The target is fructose-bisphosphatase from the Asgard group.

Target sequence: MSISKYNTLDSYLEAIQPEELSEILRELITISLEVPKQILTLLLGENDYSGIINVSGDEQLSLDIATQELFLQKIPNNLYSLLLGEETDEDNIKEGTGNFIILGDFIDGSSIIRSRSPGAIVNIINQEGITVAALTVSYTLYLRFDLATEIGFIQFIHDGESFRVIRDTLDISPSKSPVFGLGGKYNDHSAKQKLFVDALDIKGKNRYGGCMVQDMNNVFEKTGVFGYFAPKLRFVYEIIPYLYILSKVNGDGFYITADGHEIKYENIKPLDVKKLTQMHYLHRRVGFVGGSKDLIELWFKIDEL

Starting minibinder sequence: GLTPEEIEEKRQRMLNRVKGAMLWLAVNGKHPEEDRKFLKEIKEYLEANPGIDLEELKRLYRMVMEKINQ

A model of the two together, with the target as the first chain:
Amino acid sequence: MSISKYNTLDSYLEAIQPEELSEILRELITISLEVPKQILTLLLGENDYSGIINVSGDEQLSLDIATQELFLQKIPNNLYSLLLGEETDEDNIKEGTGNFIILGDFIDGSSIIRSRSPGAIVNIINQEGITVAALTVSYTLYLRFDLATEIGFIQFIHDGESFRVIRDTLDISPSKSPVFGLGGKYNDHSAKQKLFVDALDIKGKNRYGGCMVQDMNNVFEKTGVFGYFAPKLRFVYEIIPYLYILSKVNGDGFYITADGHEIKYENIKPLDVKKLTQMHYLHRRVGFVGGSKDLIELWFKIDEL
Amino acid sequence: GLTPEEIEEKRQRMLNRVKGAMLWLAVNGKHPEEDRKFLKEIKEYLEANPGIDLEELKRLYRMVMEKINQ
Repeated sequence: MSISKYNTLDSYLEAIQPEELSEILRELITISLEVPKQILTLLLGENDYSGIINVSGDEQLSLDIATQELFLQKIPNNLYSLLLGEETDEDNIKEGTGNFIILGDFIDGSSIIRSRSPGAIVNIINQEGITVAALTVSYTLYLRFDLATEIGFIQFIHDGESFRVIRDTLDISPSKSPVFGLGGKYNDHSAKQKLFVDALDIKGKNRYGGCMVQDMNNVFEKTGVFGYFAPKLRFVYEIIPYLYILSKVNGDGFYITADGHEIKYENIKPLDVKKLTQMHYLHRRVGFVGGSKDLIELWFKIDEL
Repeated sequence: GLTPEEIEEKRQRMLNRVKGAMLWLAVNGKHPEEDRKFLKEIKEYLEANPGIDLEELKRLYRMVMEKINQ
């Protein structure tokens, strides 16, 4: 049994350097507490039981735009130099005076929100383009937060009244009773991809749900693999933050370039900060596979067979 | 009955499953030296029998799974 270093969220956040980074994380976590009510308001439309539209009568923002806008409005602009997300385009780039860049998918899984809980993924980088924190939020029965920084991984929840640390360490390797979720149809996979899937199926259970946050939660809870071989997932604010988290929980992972080359996390070059305001760079999609080290090794072993 | 194309599809699917099990054993096997020799024999047998039928592939699959489950 390992000894916990951080019994409270506050003790973890106080240990983070620099203090500006800790302050950013407190803002993101606090704002996340407001998202469930906003989701319900937008999904239900502020109608009373008589069907009357909400009292404002103003144009309702889409769930995706409104959720990102909540963060844009509430994070003080002295805490970032850039605040960008999935809904960002050339006309709404958000600039500030701080030292970090906040990159987010502030609502993940909105397309299936009526059947599955959504989440959020945030990548915080420095001016050299290097990830310094990754935060994910699960908007389930209670709010679940998974956070990684240079001082390690921490998982905590908000139970409606207070924050509770669930664990401050996690080790997903070697796999145990693993789950796997790989997007796309088996018959559309390459020969290598089919072999990888068939190897995972030897001991793993297929649990592909279609929301990256929830599918990665399965990997963290059960051990396993999640991925999408085709260029579907967003490199900057979905894949990089999860590769960062995997590096803190004894996991492994890689992204797949347009010409089919695997790049493992330790070989990822810093993001080009100057290009983040170019939408083709910010929003680019690549392939991704991540999870337990022994299962990721199956992929690379194929080339030796 | 099944068409020749459907039979070949099932044969290819089972061949992929045999190869997947072999890959699993190669990475996760509990007896590395014994497993390596076993896998070499299976690989050589498959290479010598490129037209191996579905029932023989099922037999090979069971053999590899027995090793995995030891």

Every structure and effect here is a model's prediction, with no laboratory measurement behind it.

## Step 1: Lys67 to Arg

Mutating binder Lys67 to Arg, in helix 3, is predicted to be neutral, and the starting design remains the reference, the best design so far. Neither side chain makes a lasting contact with the target, and the exchange preserves the positive charge.

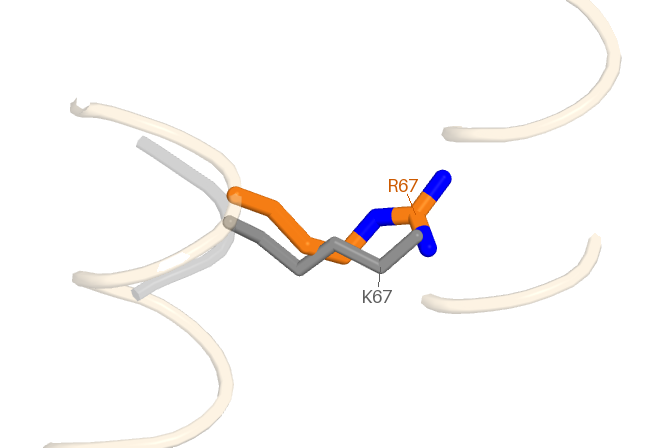
Lys67 to Arg, with the old side chain in gray and the new in orange; target residues, blue in close-ups, are too distant to appear here. Each close-up shows one of several predicted models, with close polar atoms joined by dashes; the description keeps to bonds found in a majority of the models.

## Step 2: Leu23 to Pro, Asn28 to Gln

Leu23 to Pro and Asn28 to Gln, both in binder helix 1, are together expected to reduce affinity and are not kept. Leu23 lies against target Leu195, Ala199, Leu298, Lys301, Ile302 and Leu305, a largely hydrophobic patch of which proline reaches only Leu298, Ile302 and Leu305. Gln28 gains a hydrogen bond to target Lys203, but binder Arg13 loses its hydrogen bond to target Tyr186 and its salt bridge to Asp198. Proline's short reach and tendency to distort helices are plausible causes, although the two mutations are not separated.

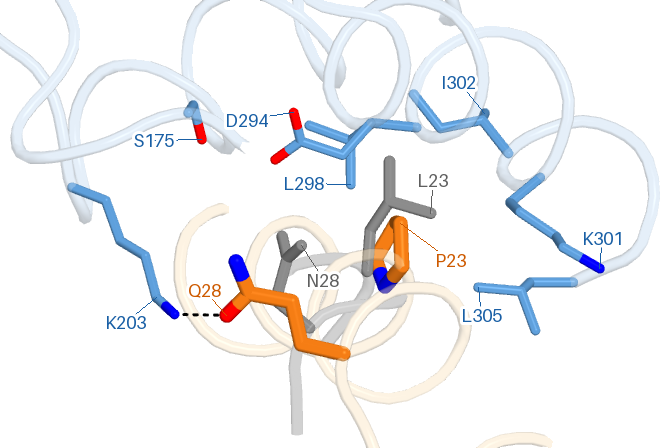
Leu23 to Pro and Asn28 to Gln, with target residues including Lys203, Leu298, Ile302 and Leu305.

## Step 3: Ala21 to Gly, Val27 to Ser

With Ala21 to Gly and Val27 to Ser in helix 1, the design is far less likely to bind, by the model, and the reference stands. Ala21 originally rests on target Ile202, and Val27 on target Glu297, Leu298 and Lys301. The variant cannot be placed reliably, so its contacts are unknown. Both mutations remove nonpolar surface and glycine can loosen a helix, so either could contribute.

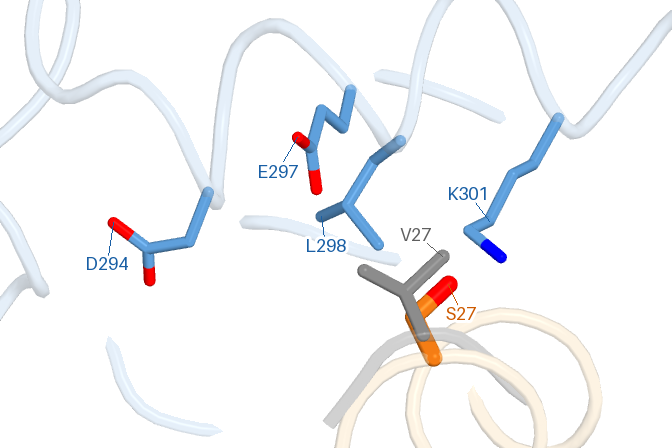
Val27 to Ser, with target Asp294, Glu297, Leu298 and Lys301.

## Step 4: Trp24 to Tyr

Trp24 to Tyr, in helix 1, underperforms the reference in silico and is set aside. The tryptophan spans target Ile202, Lys203, Leu295 and Leu298, whereas tyrosine retains only Ile202 and Lys203. The smaller ring's loss of contact with the leucines probably accounts for the decline.

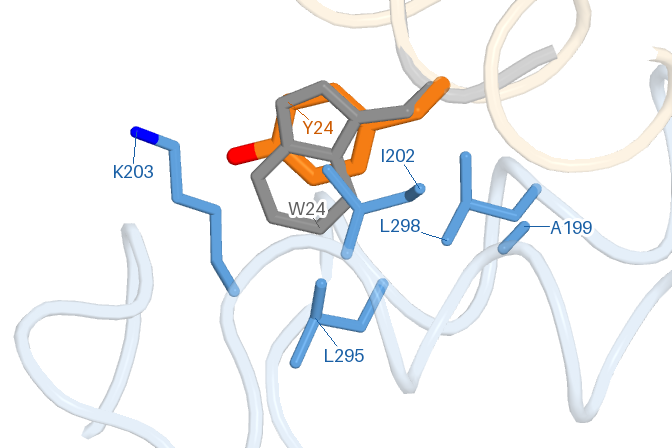
Trp24 to Tyr, with target Ala199, Ile202, Lys203, Leu295 and Leu298.

## Step 5: Gly20 to Ser, Leu23 to Ile

The helix 1 pair Gly20 to Ser and Leu23 to Ile is predicted to be neutral, leaving the reference unchanged. Gly20 only grazes the target, while serine donates a hydrogen bond to the backbone of target Leu195 and sits against Asp198 and Ala199. Isoleucine at binder position 23 gives up target Leu195 and Ala199 but holds the rest of the patch. A gain at one position may offset a loss at the other.

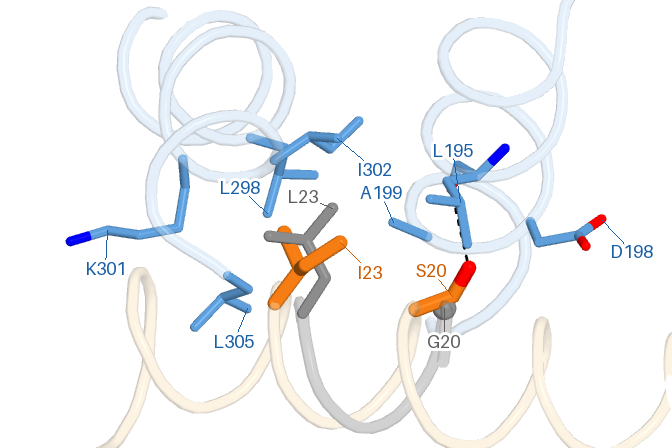
Gly20 to Ser and Leu23 to Ile, with target residues including Leu195, Asp198, Ala199 and Ile302.

## Step 6: Asn16 to Tyr, Ile68 to Trp

Combining Asn16 to Tyr in helix 1 with Ile68 to Trp in helix 3 is predicted to be deleterious, and neither is retained. Tyr16 lies against target Lys194, Leu195 and Asp198, which asparagine scarcely reaches, and Trp68 contacts target Lys203 in place of Ile202. Binder Arg17 gains a salt bridge to target Asp201, but binder Ala21 leaves target Ile202 and binder Leu23 leaves target Ala199. The added contacts may not compensate for the disturbed hydrophobic packing.

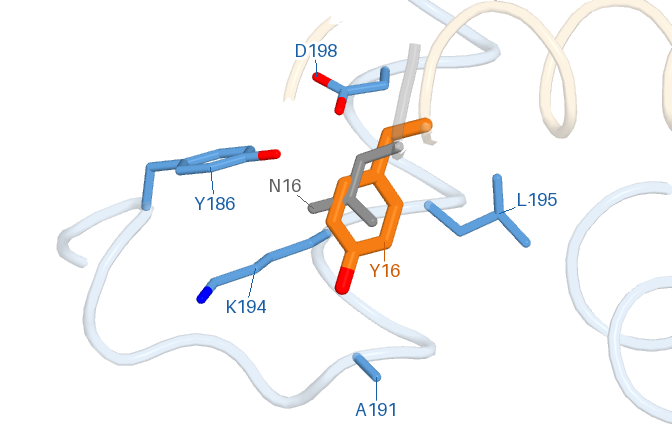
Asn16 to Tyr, with target Tyr186, Ala191, Lys194, Leu195 and Asp198.

## Step 7: Lys19 to Met, Gly20 to Trp

Lys19 to Met and Gly20 to Trp, neighbours in helix 1, are expected to reduce affinity sharply and are discarded. In the reference, Lys19 brushes target Leu195, and Gly20 faces target Leu195, Asp198, Ala199 and Ile202. The model finds no dependable arrangement for the variant. A likely explanation is that tryptophan cannot fit where the helix runs so close to the target, though a contribution from Met19 is not excluded.

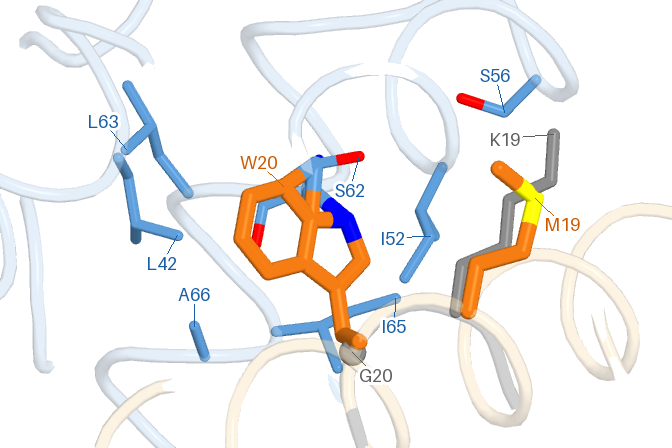
Lys19 to Met and Gly20 to Trp, with the old binder overlaid on the new pose near target residues including Leu42, Ile52, Leu63 and Ile65.

## Step 8: Gly20 to Ala, Trp24 to Tyr

The design carrying Gly20 to Ala and Trp24 to Tyr outperforms the reference in silico and replaces it. The methyl group of Ala20 settles against target Asp198 and Ala199, while Tyr24 contacts target Ile202, Lys203 and Leu298 but misses Leu295. The gain comes even though binder Arg13 loses its polar bonds to the target and binder Ala21 leaves target Ile202.

Because Tyr24 alone is unfavorable in step 4, the improvement points to Ala20. Alanine probably fills a shallow gap and steadies the helix better than glycine.

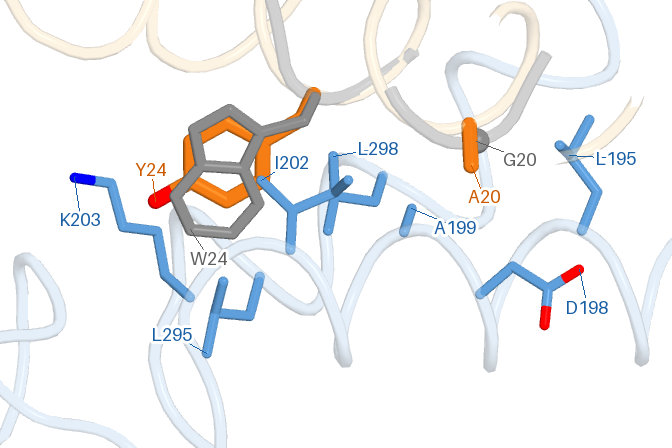
Gly20 to Ala and Trp24 to Tyr, with target residues including Asp198, Ala199, Ile202, Lys203 and Leu298.

## Step 9: Asn16 to Ala, Lys40 to Glu

Asn16 to Ala in helix 1 and Lys40 to Glu in helix 2 are jointly predicted to be beneficial, and both enter the reference. Asn16 has marginal contact with target Leu195 and Asp198, and alanine only skims Asp198. Binder position 40 has no persistent target partner before or after. The contacts do not explain the gain; alanine's helix preference or the altered charge might, but neither mutation is tested alone.

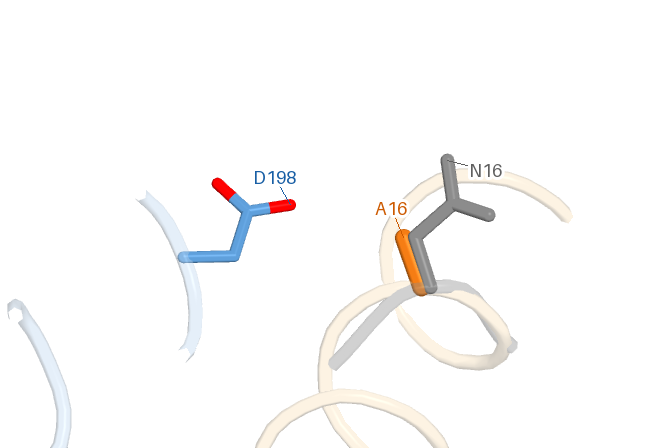
Asn16 to Ala, with target Asp198.

## Step 10: Asn28 to Lys

Asn28 to Lys, in helix 1, is expected to enhance affinity and is carried into the reference. Asparagine hardly reaches target Asp294 and Leu298. The longer lysine lies along Asp294, forms a salt bridge with it and donates a hydrogen bond to Ser175 in a target loop. These polar interactions appear to outweigh the loss of contact between binder Tyr24 and target Leu298.

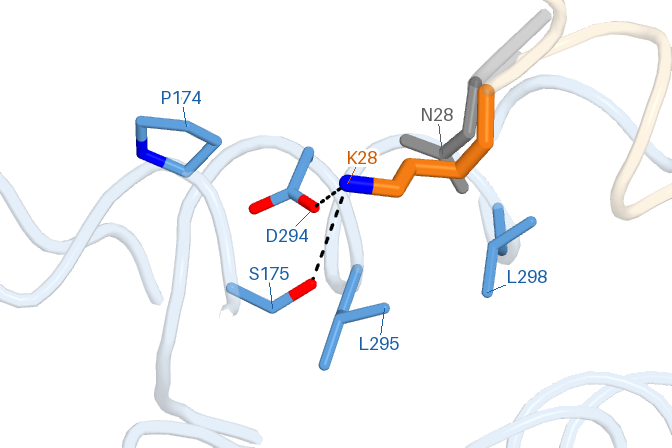
Asn28 to Lys, with target Pro174, Ser175, Asp294, Leu295 and Leu298.

## Step 11: Leu23 to Trp, Ala26 to Met

Leu23 to Trp with Ala26 to Met, both in helix 1, is predicted to be strongly deleterious, so the reference is kept. Leu23 already occupies the hydrophobic patch between target Leu195 and Leu305, and Ala26 abuts target Lys301. No reliable binding arrangement emerges with the larger side chains. Overcrowding is a reasonable inference, but it cannot be assigned to either mutation.

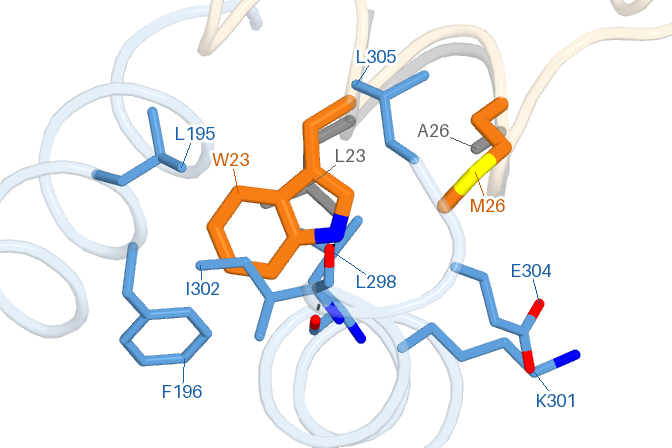
Leu23 to Trp and Ala26 to Met, with target residues including Leu195, Leu298, Lys301, Ile302 and Leu305.

## Step 12: Tyr24 to Leu

Changing binder Tyr24 to Leu makes the design less likely to bind, by the model, and tyrosine stays. Leucine keeps target Ile202 and picks up Leu298 but loses Lys203. Binder Lys28 also fits less closely against target Asp294, although their salt bridge persists. An aromatic ring may cover Ile202 and the aliphatic stem of Lys203 better than a branched side chain does.

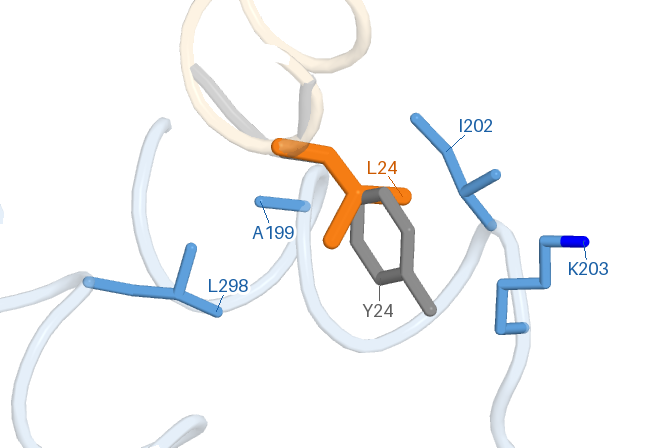
Tyr24 to Leu, with target Ala199, Ile202, Lys203 and Leu298.

## Step 13: Lys43 to Tyr

Lys43 to Tyr, in helix 2, underperforms in silico and is not adopted. Neither residue engages the target consistently, so any effect is probably indirect. Binder Ala20 loses target Ala199, binder Ile68 replaces Met65 against target Ile202, and binder Lys19 meets target Leu195. This suggests a shift in how the binder sits, for which the contacts give no cause.

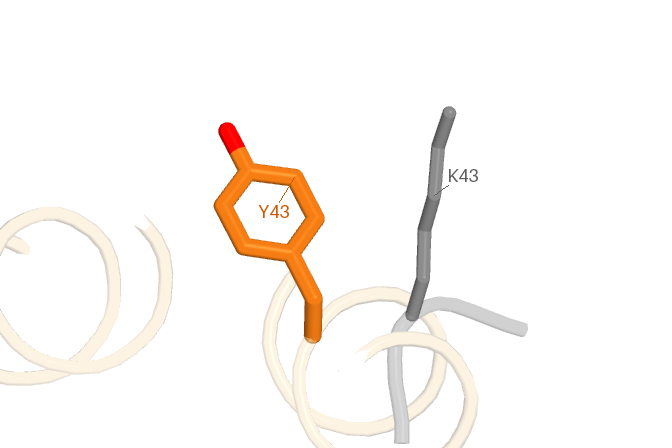
Lys43 to Tyr, with the old binder overlaid on the new pose and no target residue near enough to draw.

## Step 14: Ala26 to Asp

Ala26 to Asp, in helix 1, is expected to reduce affinity greatly and is rejected. Like alanine, aspartate contacts target Lys301, but it forms no salt bridge despite the opposite charge. Meanwhile binder Ala20 loses target Ala199, and binder Leu23 loses target Leu305. A carboxylate beside the hydrophobic patch may be costly to strip of water, and aspartate also favors helices less than alanine.

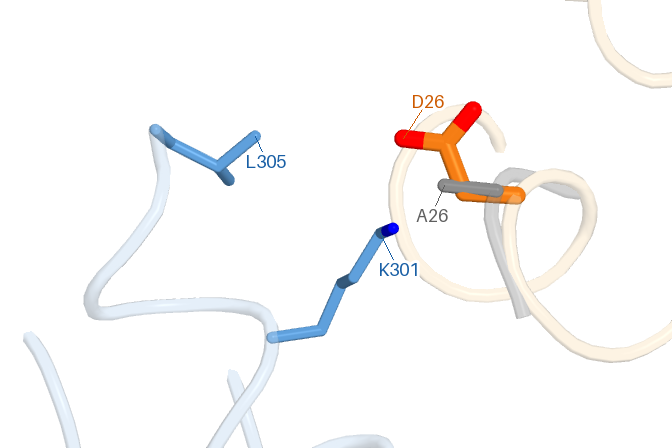
Ala26 to Asp, with target Lys301 and Leu305.

## Final design and target preferences

The best design is the reference from step 10, which carries Asn16 to Ala, Gly20 to Ala, Trp24 to Tyr, Asn28 to Lys and Lys40 to Glu. It far outperforms the start in silico, and its interface is predicted with confidence.

Final sequence: GLTPEEIEEKRQRMLARVKAAMLYLAVKGKHPEEDRKFLEEIKEYLEANPGIDLEELKRLYRMVMEKINQ

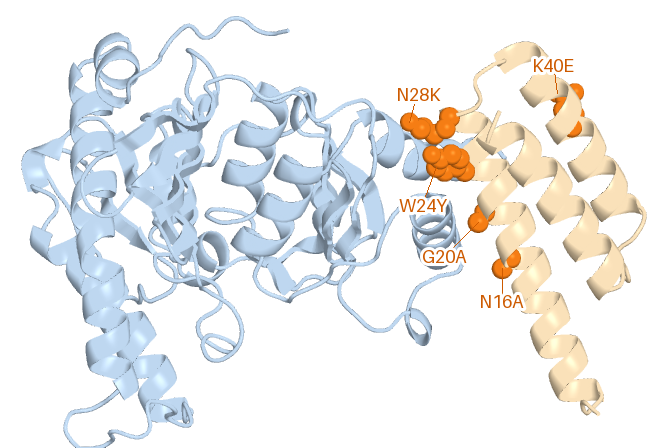
The final complex, with the target in pale blue, the binder in pale orange and side chains that differ from the start as orange spheres.

The predictions favor a binder whose helix 1 lies closely along the target's helical surfaces at Leu195–Lys203 and Asp294–Leu305. Binder position 20 suits a small residue, preferably alanine, against target Asp198 and Ala199. Position 23 suits a medium aliphatic side chain such as leucine, supported by compact, nonpolar Ala26 and Val27 around target Lys301. At position 24 an aromatic ring is favored over leucine for covering target Ile202 and Lys203, though tyrosine is not shown to improve on tryptophan. Position 28 favors lysine, which reaches target Asp294 and Ser175. From helix 3, binder Met65 and Asn69 add contacts with target Ile202 and Lys203, respectively.

The predictions disfavor aspartate at binder position 26 and tyrosine at 43. On the less direct evidence of paired mutations, they also argue against bulky residues at 20, 23 and 26, new proline or glycine in helix 1, serine at 27, and large aromatics at 16 and 68.